Antibody variants against a Cytophagales glyoxalase-domain protein

Our target was a glyoxalase/fosfomycin resistance/dioxygenase domain-containing protein from Cytophagales: MKLETIVPNLMVEDVRQTINYYHGVLGFDTVSVLPESGDELDWARVKKGNVEIMFQSEDSLKKDIPELRDEEPGGGLTLFIKMTGVNEYYDYLYTSSDVVDHIKDTHYGMREFTIRDVNGYYLTFAEEIS

We started from this antibody Fv, numbered sequentially along each chain: VH: QVQLQESGPGLVKPSETLSLTCTVSGFSVDLANWHWVRQAPGKGLEWLGVINSTGITNYNTPFTSRLTISVDTSKNQFSLKLSSVTAADTAVYYCARLTIEGIGHWGQGTLVTVSS VL: EIVLTQSPDFQSVTPKEKVTITCRASQSIDTTLHWYQQKPDQSPKLLIKHVSELESGIPSRFSGSGSGTDFTLTINSLEAEDAATYYCQQLYDRPPTFGQGTKLEIK

Predicted starting complex, target first:
């Protein structure tokens, strides 16, 4: 038995708005959407390099997993994203995104920063110093 | 090769709106962050604001009530409007591009004089 | 907002000499400091990004150092074409800000 990968599926209010943010602000590409036509989306998957993230509308996700009926989008989860070129990405992002933790070198060997996305999810982008 | 060129009136009357356009060639406006910076005669550089590929803007605090930055992807242009101008707004106005790969492309600048 | 203070405001310099320009930030900006050169009637030109990374095509006589609040641009063996105004810029926190500039003139 071998686990291959993990792809977070985040509950969001507006999937179209979310993929527009991830594309225009964060530079992710949209890989697939459902439904394939129309303005309102139930679900989408975005990608940058080897990193993939999925988004599902609150209504659609609560229908698929009714145990989530009392949950709200955002909160509880953070994403730690390893990368190269963290200085350049910070320079690109900091005027257009909500930076909540400025770029720094950490004592555990990462150069990193943290943003809050359009839905209130926290993403930390981190590069190994050595 | 990416090129940026500012255009617009060189003379604007006080209390009117300063309007400038940056025309981009060699690159699409919907793939980068686009900045406006100005420089009063004999003075230093002052950042005005930015617009990204989705139309999200961020303005320097003194300008938030007077400044509008917009993008027109069909013309590969982005624009600046600064309302209620005074002589203090006389400056050379630069457009500039920032990408994931860094800062480095500036227009040639255009002088705007605010005078009666 | 983060204020960048350069020193000196002006310096008359002799070719072949070493020139040092400083930039001091009002708070720590880690290493998110860039240097620009501006010649008369020209747009600014990026020289150095992130304190010490020379931009492509910039002569090796230019170097930068520092971190936190104190930063330095050095020209080792000045040439006549280096007569210009130099600006530091921070991209640590918004709004982006520039130093007031340092003008170098040739004696």
């Amino acid at each position: 038995m071998k686990l291959e990968t993990i792809v977070p599926n985040l509950m969001v209010e507006d999937v179209r708005q979310t993929i527009n943010y991830y594309h225009g602000v964060l530079g992710f590409d949209t890989v697939s959407v459902l439904p394939e036509s129309g303005d309102e989306l139930d679900w989408a998957r975005v990608k940058k390099g080897n990193v993939e993230i999925m988004f599902q509308s609150e209504d659609s996700l609560k229908k698929d997993i009714p145990e989530l009926r009392d949950e709200e989008p955002g909160g509880g989860l953070t994403l730690f994203i390893k990368m190269t070129g963290v200085n350049e990405y910070y320079d690109y992002l900091y005027t257009s995104s909500d930076v909540v933790d400025h770029i720094k070198d950490t004592h555990y060997g990462m150069r990193e920063f943290t943003i809050r996305d359009v839905n209130g999810y926290y993403l930390t982008f981190a590069e190994e110093i050595s | 090769q990416v090129q940026l060129q500012e255009s617009g009136p060189g003379l604007v009357k006080p209390s009117e709106t300063l309007s400038l356009t940056c025309t981009v060639s060699g690159f699409s406006v919907d793939l980068a962050n686009w900045h406006w910076v100005r420089q009063a005669p004999g003075k230093g550089l002052e950042w005005l604001g930015v617009i990204n590929s989705t139309g999200i803007t961020n303005y320097n605090t003194p300008f938030t009530s007077r400044l509008t930055i917009s993008v027109d992807t069909s013309k590969n242009q982005f624009s600046l409007k600064l309302s209620s101008v005074t002589a203090a707004d006389t400056a050379v106005y630069y457009c500039a591009r920032l990408t994931i790969e860094g800062i480095g492309h500036w227009g040639q600048g255009t002088l705007v004089t605010v005078s009666s | 907002e983060i204020v960048l203070t350069q020193s000196p405001d002006f310096q008359s310099v002799t070719p072949k000499e070493k020139v040092t320009i400083t930039c001091r930030a009002s708070q720590s900006i880690d290493t998110t400091l860039h240097w620009y050169q501006q010649k008369p009637d020209q747009s600014p030109k990026l020289l150095i990004k992130h304190v010490s990374e020379l931009e492509s095509g910039i002569p090796s006589r230019f170097s930068g150092s520092g971190s936190g609040t104190d930063f330095t641009l050095t020209i080792n063996s000045l040439e006549a074409e280096d007569a210009a105004t130099y600006y530091c810029q921070q991209l640590y926190d918004r709004p982006p800000t520039f130093g007031q500039g340092t003008k170098l003139e040739i004696k």

Every structure and binding outcome here was predicted by computation, and none was measured.

The first step changed VH alanine 32 to valine and VH isoleucine 100 to valine. Ala32 had no consistent contact with the target, while Ile100 rested against target Tyr92. The prediction was a far better binder, and it became the working design. Val100 reached both Tyr89 and Tyr92 of the target, whereas Val32 only grazed Tyr92. The shorter side chain at 100 may have fitted the two rings better, though this step alone could not separate the mutations.

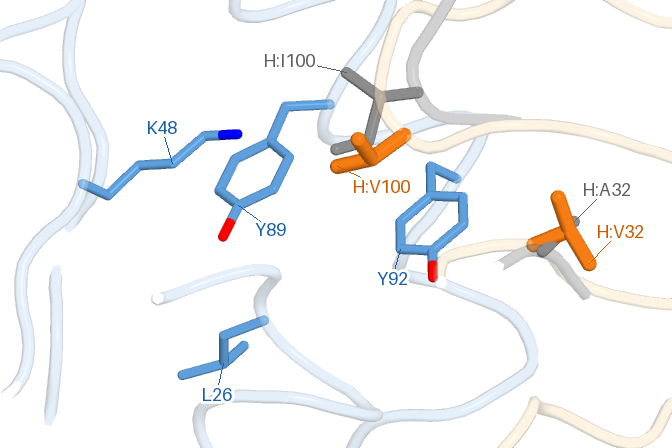
VH isoleucine 100 to valine and alanine 32 to valine, with old side chains gray, new ones orange, and target residues, including Tyr89 and Tyr92, blue. Only one of the repeated predictions is pictured each time, with dashes for its possible hydrogen bonds; some don't hold up in repeat predictions, and the text doesn't count them.

Next came VH isoleucine 56 to tryptophan. Ile56 lightly brushed target Val25 and Ser96. In the model, this mutation impaired binding, and it was dropped. Trp56 leaned on Val25, while VH Leu31 traded target His23 for Tyr92. The bulky ring may have nudged the antibody out of position.

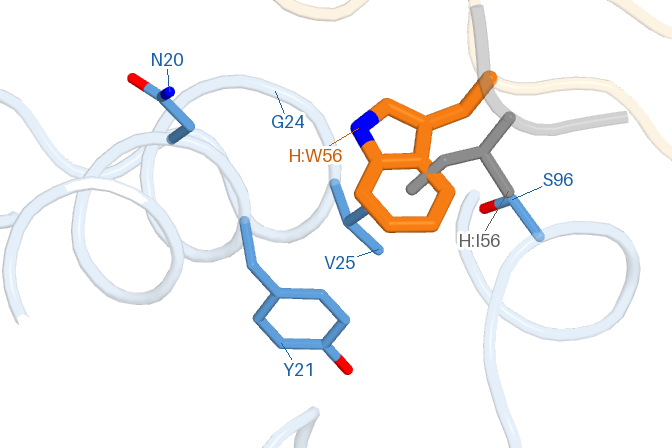
VH isoleucine 56 to tryptophan, beside target Tyr21, Val25 and Ser96.

The third step paired VL aspartate 93 to glutamine with VL arginine 94 to lysine. Asp93 lay against target His102 and hydrogen-bonded to it, while Arg94 touched target Thr95 and bonded to the Ser97 backbone. Predicted affinity stayed about the same, so the working design stood. Gln93 still touched His102, but both hydrogen bonds disappeared, and Lys94 only skimmed target Tyr94 and Thr95. Those bonds apparently added little.

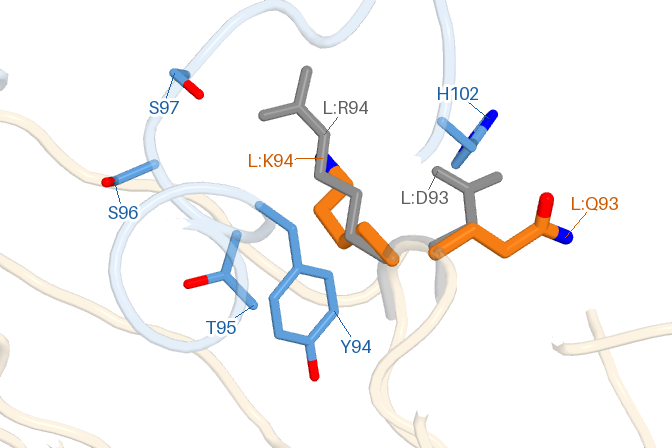
VL aspartate 93 to glutamine and arginine 94 to lysine, with target Thr95, Ser97 and His102.

Then came VH isoleucine 56 to aspartate, again at the light contact with target Val25 and Ser96. This gave a far worse predicted binder and was discarded. The variant could not be placed reliably on the target, so there were no contacts to interpret. A charge beside the nonpolar Val25 may have been costly.

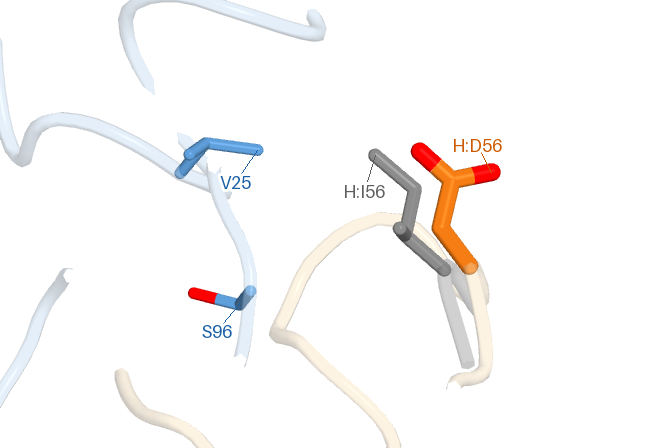
VH isoleucine 56 to aspartate, overlaid on the working design's pose near target Val25 and Ser96.

The fifth step combined VH leucine 31 to asparagine with VL arginine 94 to lysine. Leu31 sat against target His23 and Gly27, and Arg94 contacted target Thr95 and Ser97. Together the mutations improved predicted binding, and both were carried forward. Asn31 made only glancing contacts, its neighbor VH Asp30 gained a hydrogen bond to His23, and Lys94 this time kept arginine's contacts. The new bond may have helped, but neither mutation was tested alone.

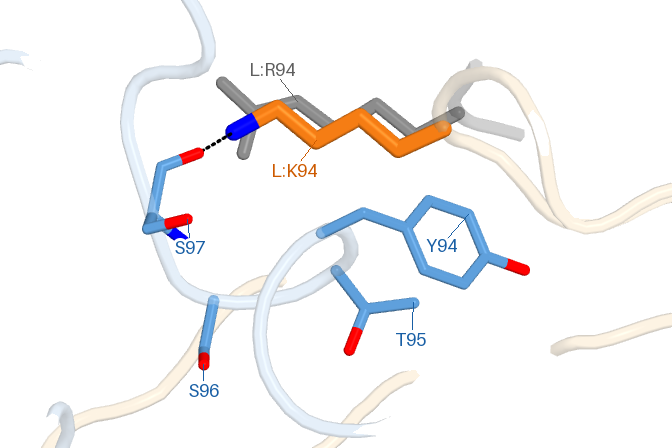
VL arginine 94 to lysine, alongside target Tyr94, Thr95 and Ser97.

The following step changed VH asparagine 31 to tyrosine and VH asparagine 58 to threonine. Asn31 grazed target His23, Gly27, Asp29 and Tyr92, and Asn58 hydrogen-bonded to the target Thr95 backbone. Computed affinity was essentially unchanged, and neither was kept. Tyr31 settled against His23, Gly27 and Asp29, bonding to the aspartate. Thr58 preserved the backbone bond and pressed on Thr95, while VL Thr32 lost target Tyr90. Gains and losses may have cancelled.

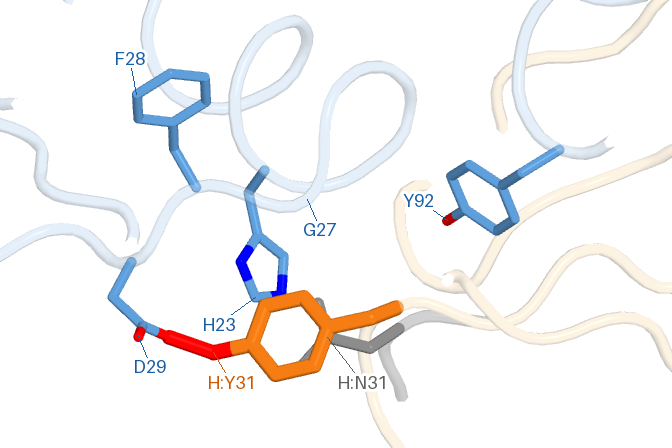
VH asparagine 31 to tyrosine, near target His23, Gly27 and Asp29.

Step seven was VH valine 32 to alanine, restoring the starting residue where valine just reached target Tyr92. The result was a better predicted binder, our new working design. Ala32 made the same faint contact, and VH Thr54 gained a hydrogen bond to the target Asn20 backbone, perhaps because the loops settled differently. This also suggested that Val100 had driven the first step's gain.

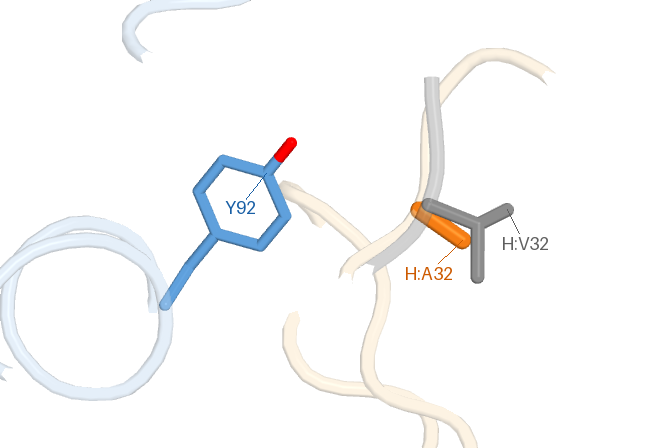
VH valine 32 to alanine, beside target Tyr92.

Next was VL tyrosine 92 to glutamine. This tyrosine rested on target His102, and its backbone hydrogen-bonded to target Tyr90. The mutation weakened modelled binding and was set aside. Gln92 retained both contacts, although VL Thr32 lost its hold on Tyr90. An aromatic ring plausibly covered the histidine better than a flexible amide did.

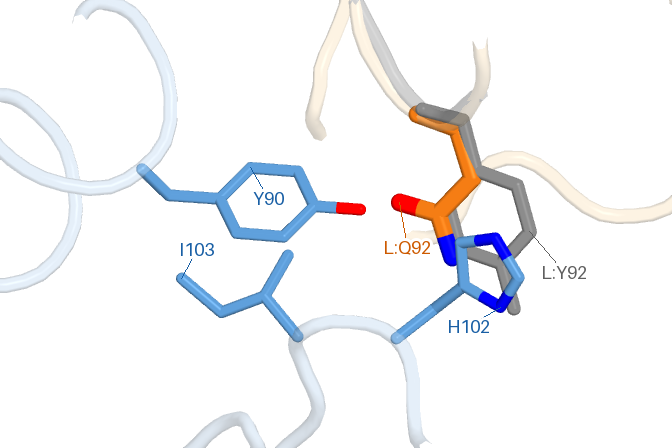
VL tyrosine 92 to glutamine, with target Tyr90, His102 and Ile103.

The ninth step joined VH asparagine 52 to arginine with VH threonine 99 to alanine. Asn52 touched target Gly24 and bonded to its backbone, while Thr99 skimmed target Tyr92. Predicted affinity fell sharply, and the working design stood. Arg52 bonded to target Ser96 and the backbones of Val25 and Tyr92, and Ala99 made no lasting contact. Meanwhile, the bonds from VH to target His23 and Asn20 vanished, and VH Trp47 left target Thr95. The long arginine may have displaced its neighbors, though the alanine could also have contributed.

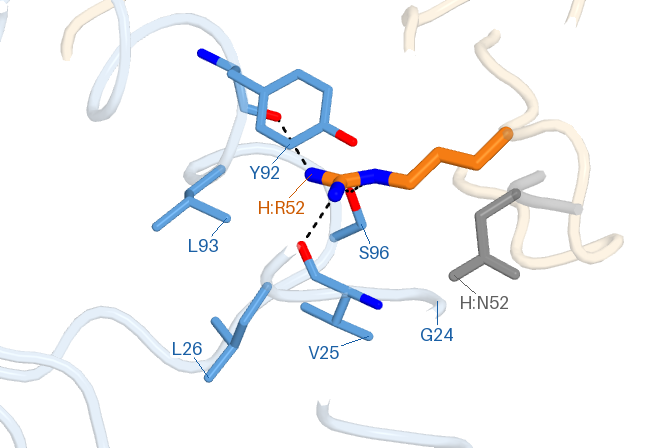
VH asparagine 52 to arginine, among target Gly24, Val25, Tyr92 and Ser96.

Then we had VH asparagine 58 to leucine, replacing the side chain that bonded to the target Thr95 backbone. The model returned a far worse binder, which was not kept. Leu58 touched Thr95 without the bond, and VH Trp47, Asn52 and Thr54 each lost a contact. Since threonine had preserved the bond and been tolerated, this polar link probably helped to position VH.

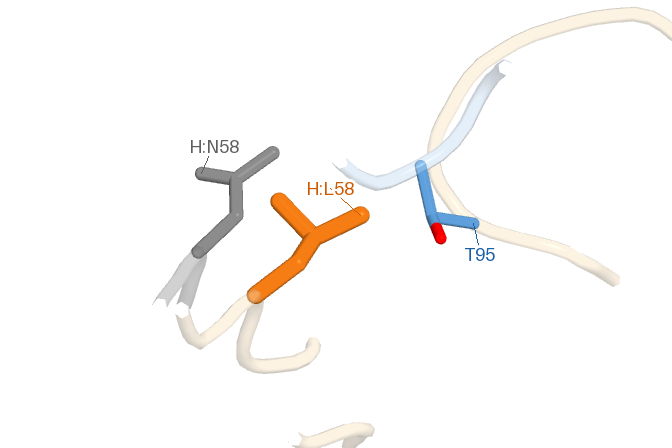
VH asparagine 58 to leucine, next to target Thr95.

Step eleven changed VH asparagine 31 to aspartate and VH glutamate 101 to arginine. Asn31 brushed target His23 and Tyr92, and Glu101 just reached target Glu88. The pair severely impaired predicted binding and was dropped. Neither new residue held a contact. The bonds to target His23 and Asn20 were lost, as was a salt bridge from VL Lys49 to Glu88. Altered charges may have disturbed neighboring interactions, with each mutation's share unknown.

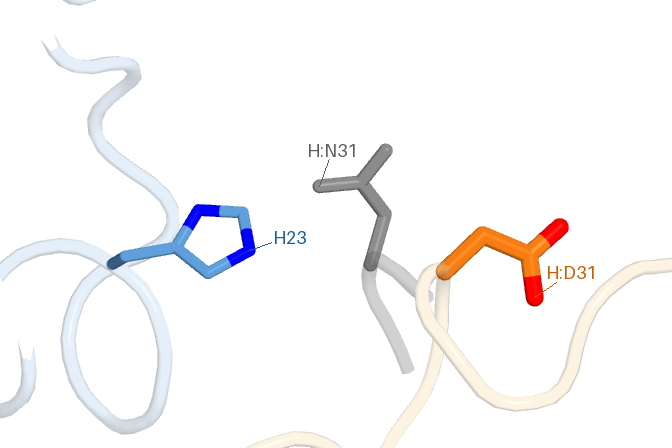
VH asparagine 31 to aspartate, near target His23.

Another step combined VH valine 50 to tyrosine with VH asparagine 58 to histidine. Both old residues met target Thr95, valine by packing and asparagine by its hydrogen bond. Expected affinity dropped steeply, and neither mutation was retained. No dependable model of the complex emerged, so crowding of Thr95 by two rings remained only a guess.

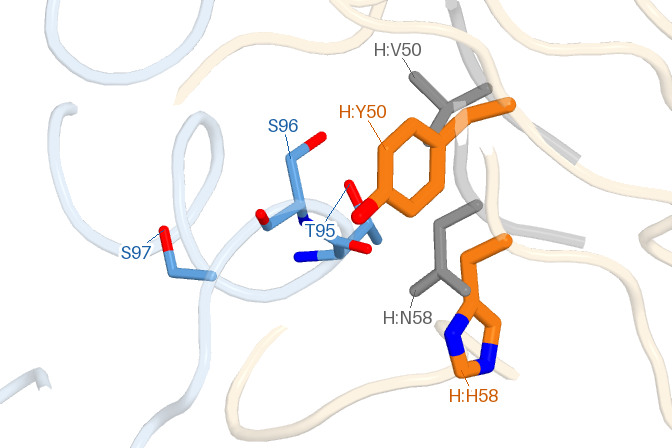
VH valine 50 to tyrosine and asparagine 58 to histidine, overlaid on the working design's pose near target Thr95, Ser96 and Ser97.

Next came VH asparagine 52 to threonine, where Asn52 lay against target Gly24 and bonded to its backbone. This made a better predicted binder and became the working design. Thr52 gave up the bond but nestled against both Gly24 and Val25. VH Thr54 gained contact with target His23 and VL Lys94 with target Tyr94, although VL Thr32 and Lys49 lost their partners. A compact, branched side chain seemed to suit this spot.

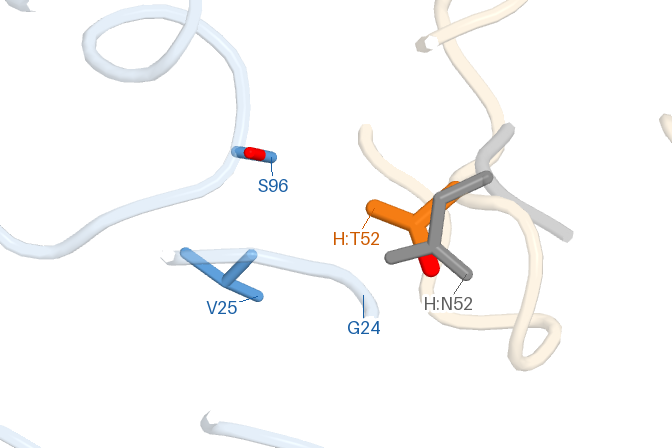
VH asparagine 52 to threonine, with target Gly24, Val25 and Ser96.

Step fourteen changed VH alanine 32 to glutamine and VH threonine 54 to histidine. Ala32 grazed target Tyr92, while Thr54 lay against target Asn20, His23 and Gly24 and bonded to the Asn20 backbone. These mutations impaired modelled binding and were discarded. Gln32 still only grazed Tyr92. His54 bonded to His23 but lost Asn20, and VH Thr52 slipped off target Val25. Either larger residue might have spoiled the close fit.

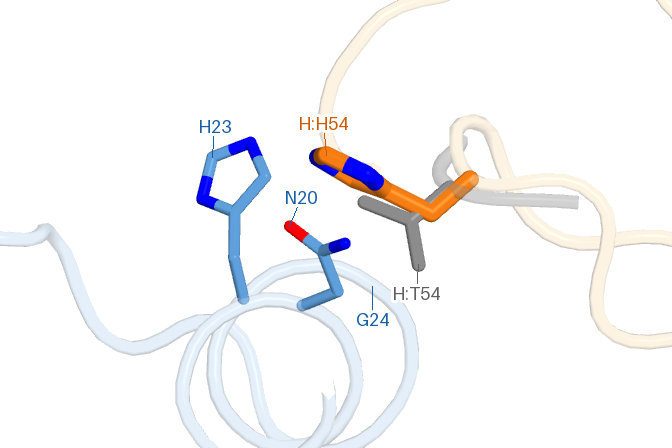
VH threonine 54 to histidine, beside target Asn20, His23 and Gly24.

The best design overall thus came from step thirteen, carrying VH Asn31, Thr52 and Val100 and VL Lys94. It was predicted to bind far better than the start, with a confidently modelled interface.

Its sequence was: VH: QVQLQESGPGLVKPSETLSLTCTVSGFSVDNANWHWVRQAPGKGLEWLGVITSTGITNYNTPFTSRLTISVDTSKNQFSLKLSSVTAADTAVYYCARLTVEGIGHWGQGTLVTVSS VL: EIVLTQSPDFQSVTPKEKVTITCRASQSIDTTLHWYQQKPDQSPKLLIKHVSELESGIPSRFSGSGSGTDFTLTINSLEAEDAATYYCQQLYDKPPTFGQGTKLEIK

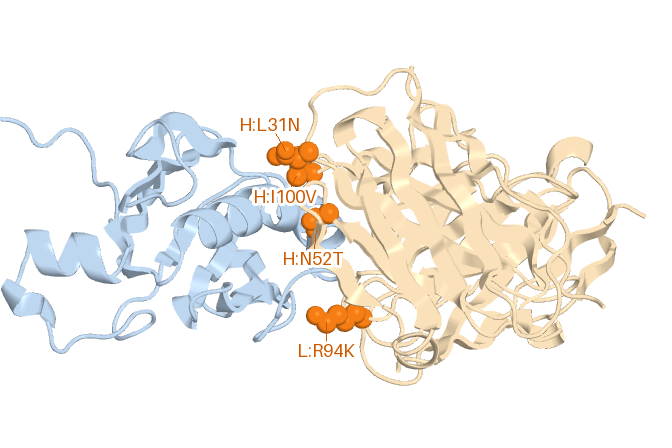
The whole final complex, with the target pale blue, the binder pale orange, and side chains that differ from the start as orange spheres.

So what did this target want? The predictions favored compact side chains against its helices: threonines at VH 52 and 54 around target Gly24, isoleucine at VH 56 beside target Val25, and valine at VH 100, joining VH Asn33 and Leu98 on target Tyr92. They preferred a small alanine at VH 32. Target Thr95 sat among VH His35, Trp47 and Val50 and VL Pro96, and its backbone called for a small hydrogen-bonding partner at VH 58.

In VL, the predictions favored an aromatic ring at 92 against target His102 and accepted lysine or arginine at 94. VL Asp30 paired with target Arg111, and VL His34 and His50 bonded to target Asp91, though no step tested those positions.

The changes to avoid, by these predictions, were tryptophan or aspartate at VH 56 and leucine at VH 58. Less certainly, because they came in pairs, so were bulky residues at VH 50, 52 and 54 and altered charges at VH 31 and 101. A larger side chain often made new contacts of its own, but the favored designs tended to let its neighbors keep theirs.